A histidine in a loop between helices sat at the heart of the site on C.SnaBI, a bacterial control protein. The binder was an antibody Fv. Every structure here was computed, and every effect on binding came from a model's assessment of the interface, not from measurement.

Target sequence: MNSLSTAIAQALVKYRHLSHLSQEELADAAGIHRTYVSQIERGLKMPTVAILFKISKALNIRASDLIGEIEGQYAELQD

Starting Fv: VH: QVQLVQSGAEVKKPGASVKVSCKAFGYTNTNDTFHWVRQAPGQGLEWVGWILFKYGKINYAQKFQGRVTMTRDTSISTAYMELSRLRSDDTAVYYCARTQGPFDTFEIWGQGTMVTVSS VL: DIQMTQSPSSVSASVGDRVTIACRASESVEFILNWYQQRPGKAPQLLIYASSRLASGVPSRFSGSGSGTDFTLTINSLQPEDFATYYCQQLGRAPYTFGGGTKLEIK

Structure prediction before any mutation:
Amino acid sequence: MNSLSTAIAQALVKYRHLSHLSQEELADAAGIHRTYVSQIERGLKMPTVAILFKISKALNIRASDLIGEIEGQYAELQD
Amino acid sequence: QVQLVQSGAEVKKPGASVKVSCKAFGYTNTNDTFHWVRQAPGQGLEWVGWILFKYGKINYAQKFQGRVTMTRDTSISTAYMELSRLRSDDTAVYYCARTQGPFDTFEIWGQGTMVTVSS
Amino acid sequence: DIQMTQSPSSVSASVGDRVTIACRASESVEFILNWYQQRPGKAPQLLIYASSRLASGVPSRFSGSGSGTDFTLTINSLQPEDFATYYCQQLGRAPYTFGGGTKLEIK
Repeated sequence: MNSLSTAIAQALVKYRHLSHLSQEELADAAGIHRTYVSQIERGLKMPTVAILFKISKALNIRASDLIGEIEGQYAELQD
Repeated sequence: QVQLVQSGAEVKKPGASVKVSCKAFGYTNTNDTFHWVRQAPGQGLEWVGWILFKYGKINYAQKFQGRVTMTRDTSISTAYMELSRLRSDDTAVYYCARTQGPFDTFEIWGQGTMVTVSS
Repeated sequence: DIQMTQSPSSVSASVGDRVTIACRASESVEFILNWYQQRPGKAPQLLIYASSRLASGVPSRFSGSGSGTDFTLTINSLQPEDFATYYCQQLGRAPYTFGGGTKLEIK
């Protein structure tokens, strides 16, 4: 698991919890499989830009908001 | 475009219960969260809790735990807040507000429902 | 619970003035802080969300800043319609507590 996949996982967990959604509920809203949400949040999968847009729509944010959070998390992890 | 219309004013005696409704007009079927906020006369705003409309999940402020019940009926786009064992300091205007997404932006508010608790 | 301390409790200012209202949280809420305007007899109206983001339809004379525990709402070039009470609200952790309010009186 690398720093970028960790940053994506942390950003997704944070924003999903702030939206009051379970992994299954986010997957349903985004039109993706629950296993895929779980794998992203565990740092096991790197989502495509297309998947990030689906997730952002389900969270009712701009894709740039999600990417901005990912960037912030990534900066925190760099050593 | 989206409007929230609340039920009318209520006068209740101490010990009774009240159930306030909040009907949404316009787009529904989203991950909307409905918040309830109250305001005693001449006082500030107090958050009561939320219900996640699509899934029925709830979260109540500890102060109201055990006395408040939030429900919804998705078939008529209506959220409800019931407050039991009323006392005089529950006298307030009760607002519903609709939000969505992780920032909980309270963009759309109902007109408010005055609940008066008097002996 | 996170306590929100808002100051001043009231302020008098003239049309055209710059007014700044402060809000302090008892613990960090990061940037998850909203500002509302409430006119007498009306429901609150969202002005600012996520500390600094202007809500749709809100005039650019309103701005928000801050993060962590210290936040400000600024009204540049105060207008007559800005006479109202202003509230901050944290949404970092439930219960989503409000500040005590700031009554803005225009003279």

Numbering is sequential along each chain. Binder residues are marked VH or VL, and unmarked residues are the target's.

At the start, that histidine, His20, lay against VH Thr33 and VH Trp50 and hydrogen-bonded to VH Asp104. VH Lys57 bonded to its backbone and formed a salt bridge with Glu25, while VH Lys54 paired with Asp28.

## Step 1

VH proline 102 was changed to leucine and VL arginine 53 to asparagine. The proline had rested against Tyr15, Leu18 and Ile61, and the arginine had paired with Asp65. The variant underperformed the starting baseline in silico. It could not be placed reliably on the target, so contacts offered no explanation.

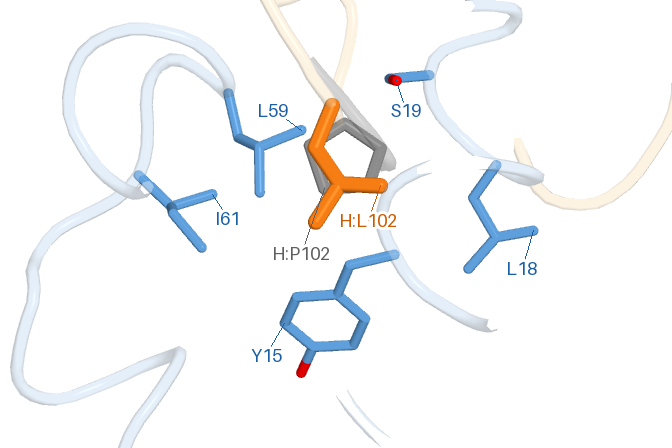
VH proline 102 to leucine near Tyr15, Leu18 and Ile61, with the old side chain gray, the new one orange and target residues blue. Throughout, dashed lines are the polar contacts of just the one model drawn; the description keeps to bonds found in a majority of the models.

## Step 2

The substitutions were VH tyrosine 55 to leucine and VH glycine 101 to histidine. The tyrosine had contacted Leu21 and Glu25 and hydrogen-bonded to Asp28; the glycine had grazed Ser19, Leu59 and Asn60. Predicted binding was worse, and no dependable pose emerged. Lost tyrosine contacts or crowding by the histidine were possible causes.

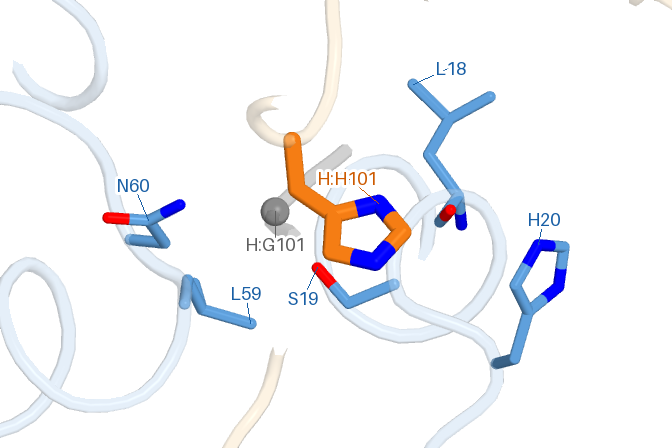
VH glycine 101 to histidine beside Ser19, Leu59 and Asn60.

## Step 3

VH asparagine 31 went to tyrosine and VH aspartate 104 to threonine. The asparagine had touched Leu21 and bonded to the Ala58 backbone, and the aspartate had bonded to His20. The variant roughly matched the baseline in silico and was not kept. VH Tyr31 reached Asp28 and Ala29, while VH Thr104 only brushed Leu18. Gains and losses may have cancelled.

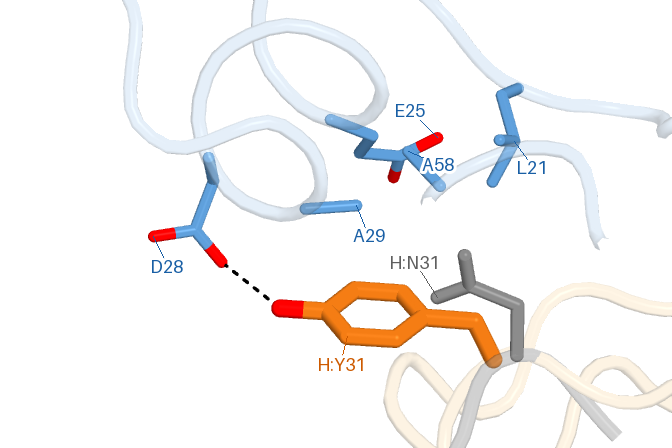
VH asparagine 31 to tyrosine among Leu21, Asp28, Ala29 and Ala58.

## Step 4

VH aspartate 104, the His20 partner, was changed to asparagine, and VL isoleucine 32, at the edge of Leu18, to leucine. This pair outperformed the baseline by a wide margin in silico and replaced it. VH Asn104 kept the His20 bond and added one to the Leu18 backbone, while VL Leu32 settled against Leu18. Elsewhere, VH Gln100 bonded to Asn60 and VH Phe103 met Asp65. Unlike a carboxylate, an amide can donate a hydrogen bond to a backbone carbonyl, which plausibly helped, though neither substitution was tested alone.

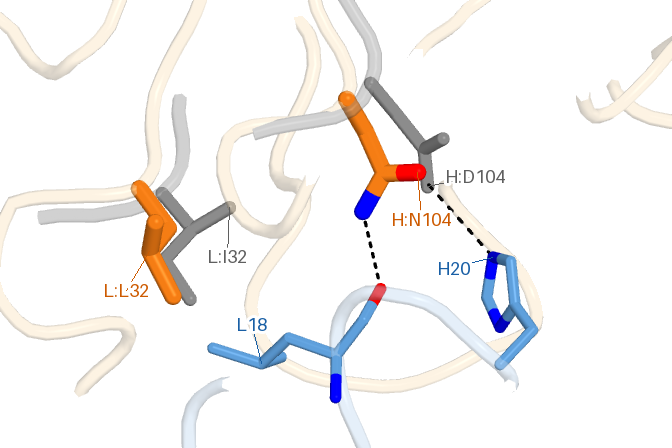
VH aspartate 104 to asparagine and VL isoleucine 32 to leucine, with Leu18 and His20.

## Step 5

Next came VH glutamate 107 to aspartate and VL alanine 94 to glutamate, at positions without steady target contact. The variant was predicted to bind better and became the baseline. VL Glu94 just reached His20 and VH Asp107 stayed clear, so the contacts did not explain the gain.

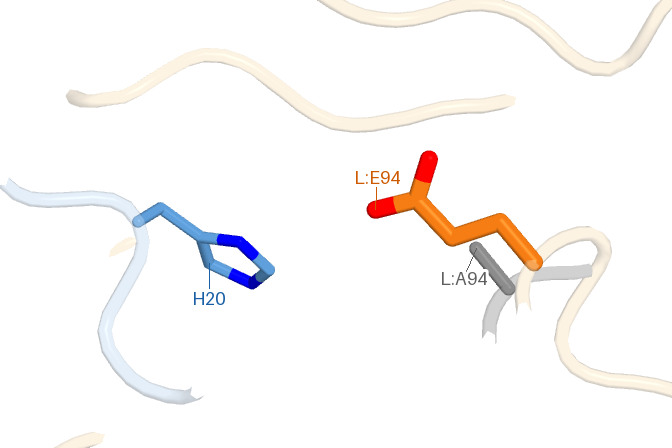
VL alanine 94 to glutamate near His20.

## Step 6

VH threonine 33, which lay against His20, went to isoleucine, and VL leucine 91, without lasting contact, to valine. The design outperformed the baseline in silico, and both were kept. VH Ile33 still met His20, VL Glu94 now hydrogen-bonded to it, and VH Asn31 leaned on Leu21. A larger nonpolar side chain may have covered the histidine ring better, although the valine could have contributed.

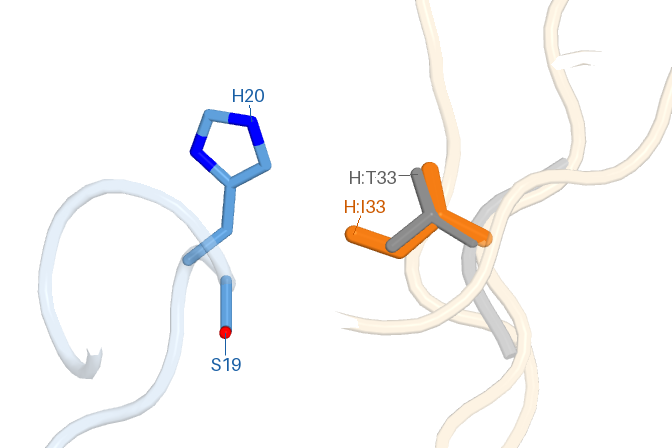
VH threonine 33 to isoleucine beside Ser19 and His20.

## Step 7

VL received phenylalanine 31 to tyrosine, alanine 55 to glycine and glycine 92 to leucine. The old phenylalanine had skimmed Tyr15, the old glycine had skimmed Leu18, and the alanine had no stable contact. Predicted binding was better, and all three entered the baseline. VL Tyr31 hydrogen-bonded to Tyr15 and Glu69, while contacts at the other two positions were unchanged. The added hydroxyl offered a plausible reason, but its effect was not isolated.

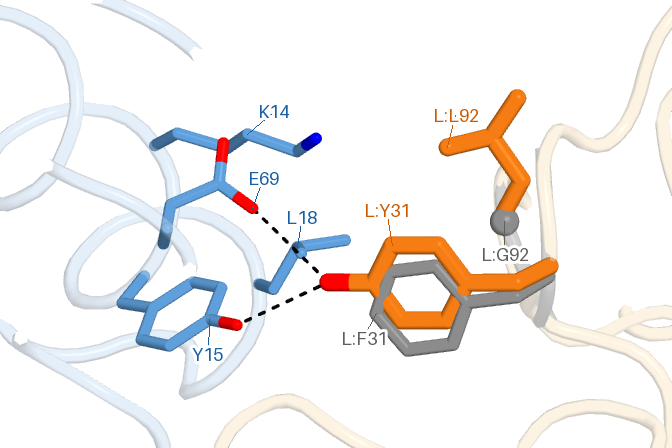
VL phenylalanine 31 to tyrosine and VL glycine 92 to leucine, with Tyr15, Leu18 and Glu69.

## Step 8

VL glutamate 30, by now salt-bridged to Lys14, was changed to tyrosine, and VL leucine 92, lightly touching Leu18, to isoleucine. The variant underperformed in silico. VL Tyr30 only grazed Lys14, and VL Ile92 remained marginal, which pointed to the lost charge pair as the likelier cost.

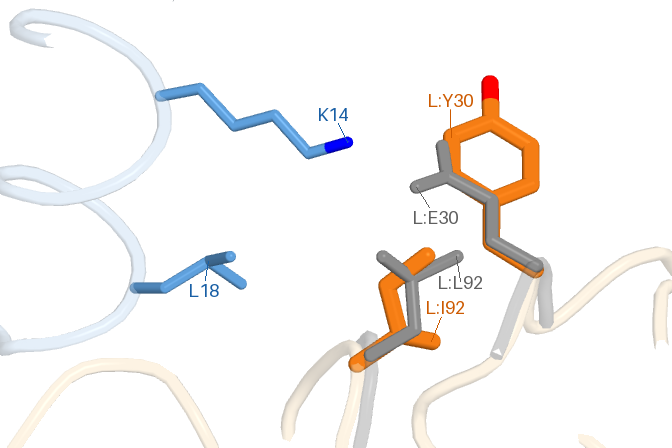
VL glutamate 30 to tyrosine and VL leucine 92 to isoleucine, with Lys14 and Leu18.

## Step 9

VH proline 102 went to aspartate and VL arginine 53 to tyrosine. The proline had sat on Tyr15, Leu18 and Ile61; the arginine had bridged to Asp65, close to the like-charged Arg62. The design was predicted to bind far worse and had no trustworthy pose. A carboxylate would be costly to bury in that nonpolar patch, and losing the salt bridge may have added to the penalty.

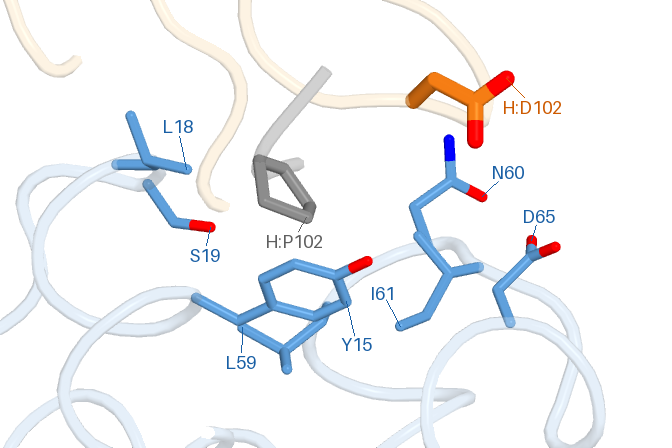
VH proline 102 to aspartate, laid onto the earlier design's pose, near Tyr15, Leu18 and Ile61.

## Step 10

This step combined VH tyrosine 55 to isoleucine with VH glycine 101 to aspartate. The tyrosine had engaged Glu25 and Asp28, and the glycine had brushed Leu18, Ser19 and Leu59. In silico, the variant underperformed badly. VH Asp101 met Asn60, but VH Ile55 hardly reached Glu25, and VH Lys54 and VH Lys57 lost their salt bridges. The aromatic ring may have helped position their loop.

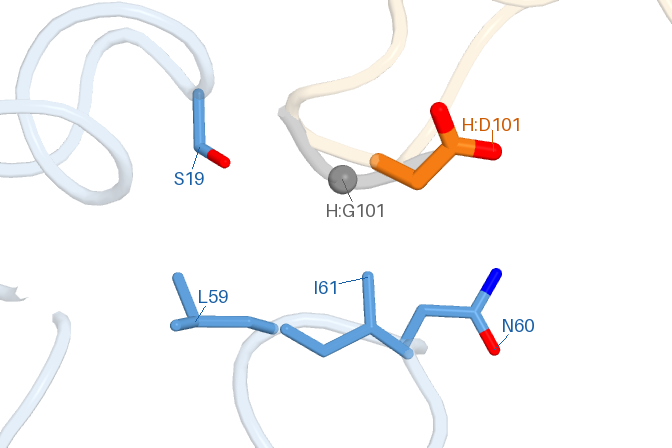
VH glycine 101 to aspartate beside Ser19, Leu59 and Asn60.

## Step 11

VH leucine 52, loosely adjoining His20, Leu21 and Glu25, was changed to tyrosine, and VH tyrosine 55, on Glu25 and Asp28, to arginine. The pair was predicted to bind worse than the baseline. Both new residues engaged Glu25, but VH Lys57 lost Glu25 and the His20 backbone, and VH Lys54 lost Asp28. The new contacts apparently displaced existing ones.

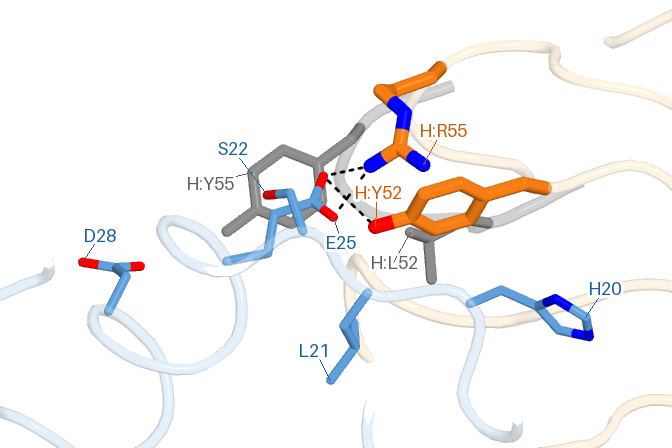
VH leucine 52 to tyrosine and VH tyrosine 55 to arginine, with His20, Glu25 and Asp28.

## Step 12

VH tyrosine 55 went to phenylalanine and VH phenylalanine 103 to arginine. The former had contacted Glu25 and Asp28, the latter Tyr15, Ile61 and Asp65. Predicted binding was far worse. VH Phe55 lay on Leu21 and Glu25 without the Asp28 bond. VH Arg103 bonded to Tyr15 and paired with Asp65, but VL Tyr31 and VH Gln100 lost their hydrogen bonds. Trading a ring for a charge may have disturbed that neighbourhood.

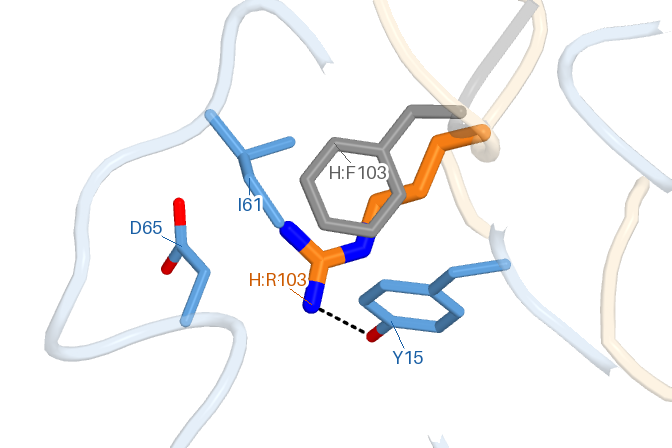
VH phenylalanine 103 to arginine among Tyr15, Ile61 and Asp65.

## Step 13

The substitutions were VH proline 102 to methionine, VH asparagine 104 to glycine and VL glutamate 30 to glutamine. The old residues had held the nonpolar patch, the Leu18 backbone and Lys14, respectively. The variant underperformed heavily in silico. VH Met102 still covered the patch and added a backbone bond to Ser19, but VH Gly104 made no steady contact and VL Gln30 kept only a hydrogen bond to Lys14. Removing proline and adding glycine may also have loosened CDR-H3.

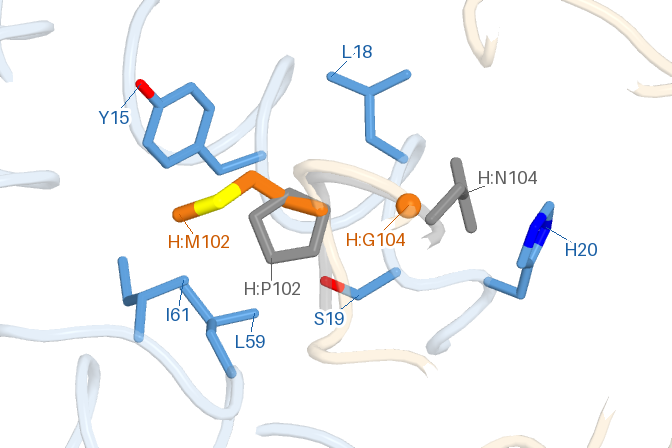
VH proline 102 to methionine and VH asparagine 104 to glycine, with Tyr15, Leu18, Ser19 and Ile61.

## Step 14

VH leucine 52, on the fringe of His20, Leu21 and Glu25, was changed to serine, and VH threonine 105, without steady contact, to glutamate. The design outperformed the baseline in silico and took its place. Neither new residue held the target, and VH Tyr55 lost its Asp28 bond. The contacts left the gain unexplained but suggested that this bond was dispensable.

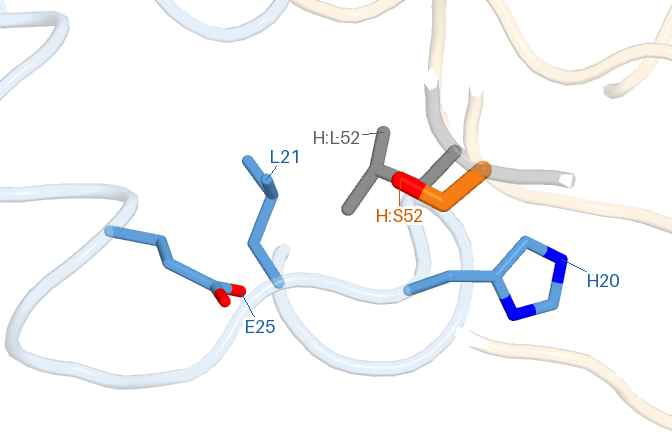
VH leucine 52 to serine near His20, Leu21 and Glu25.

## Step 15

VH tyrosine 55, now resting on Leu21 and Glu25, went to arginine, and VL glutamate 30, paired with Lys14, to phenylalanine. This variant was predicted to bind far worse. VH Arg55 took Glu25 and the His20 backbone from VH Lys57, and VL Phe30 lost Lys14. The arginine seemed merely to replace existing contacts, leaving the missing charge pair uncompensated.

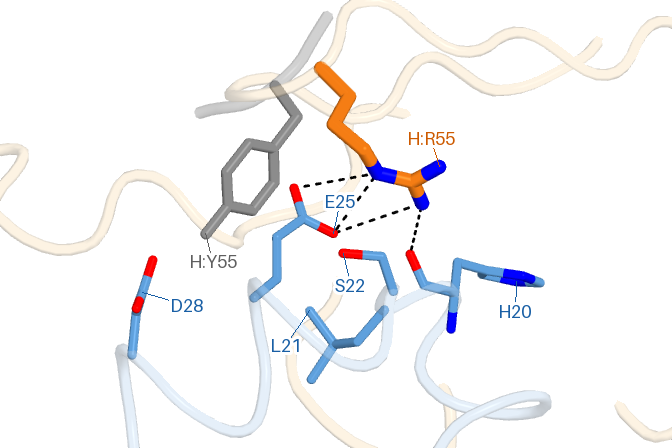
VH tyrosine 55 to arginine beside His20, Leu21 and Glu25.

## Step 16

VH received asparagine 31 to methionine, tyrosine 55 to lysine and glycine 101 to tryptophan. The asparagine had grazed Leu21, Ala29 and Ala58, the tyrosine had lain on Leu21 and Glu25, and the glycine had skirted Leu18, Ser19 and Leu59. The design greatly underperformed in silico, and its placement was uncertain. Tryptophan may have been too bulky, though the three effects could not be separated.

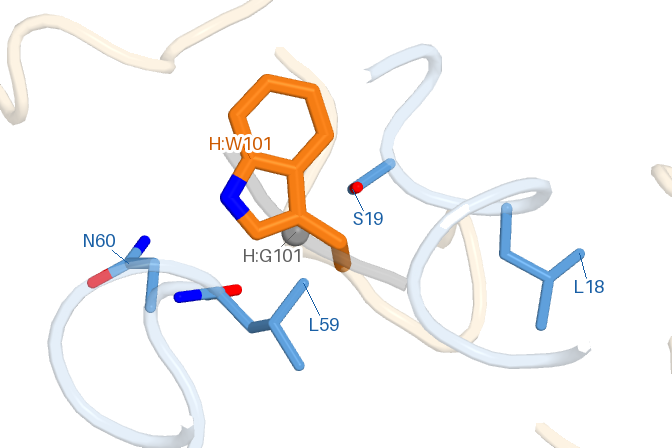
VH glycine 101 to tryptophan near Leu18, Ser19, Leu59 and Asn60.

## The resulting design

The best design was the baseline from step 14, carrying the substitutions of steps 4, 5, 6, 7 and 14. It was predicted to bind far better than the start, with a confidently modelled interface.

Final Fv: VH: QVQLVQSGAEVKKPGASVKVSCKAFGYTNTNDIFHWVRQAPGQGLEWVGWISFKYGKINYAQKFQGRVTMTRDTSISTAYMELSRLRSDDTAVYYCARTQGPFNEFDIWGQGTMVTVSS VL: DIQMTQSPSSVSASVGDRVTIACRASESVEYLLNWYQQRPGKAPQLLIYASSRLGSGVPSRFSGSGSGTDFTLTINSLQPEDFATYYCQQVLREPYTFGGGTKLEIK

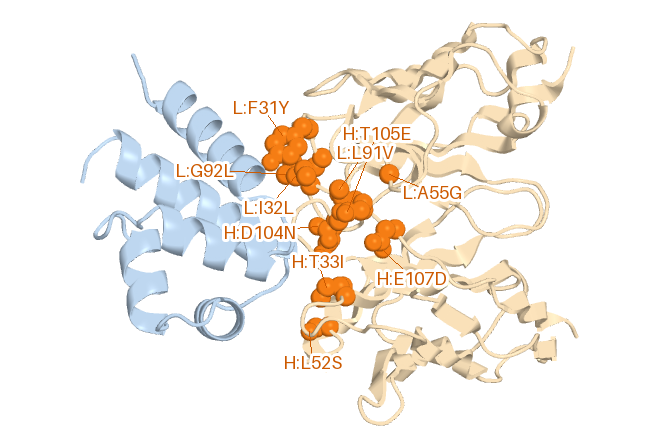
The whole final complex, with the target pale blue, the binder pale orange and side chains that differ from the start as orange spheres.

## What the predictions favored

Around His20, the predictions favored nonpolar cover from VH Ile33 and VH Trp50, with a hydrogen bond from VL Tyr96. The patch of Tyr15, Leu18, Leu59 and Ile61 suited the hydrophobic VH Pro102, VH Phe103 and VL Leu32. Neutral polar groups suited its rim: VH Asn104 at the Leu18 backbone, VH Gln100 at Asn60, and VL Tyr31 at Tyr15 and Glu69.

Complementary charges completed the modelled interface, with VL Glu30 facing Lys14, VL Arg53 facing Asp65, VH Lys54 facing Asp28 and VH Lys57 facing Glu25. Beside those lysines, VH Tyr55 covered Leu21 and Glu25.

Every variant that replaced VH Tyr55, VH Gly101, VH Pro102, VH Phe103, VL Glu30 or VL Arg53 underperformed in silico, although none was changed alone. The predictions argued against charges on the nonpolar patch, side chains at VH 101, broken salt bridges, and new residues that competed for target groups the binder already held.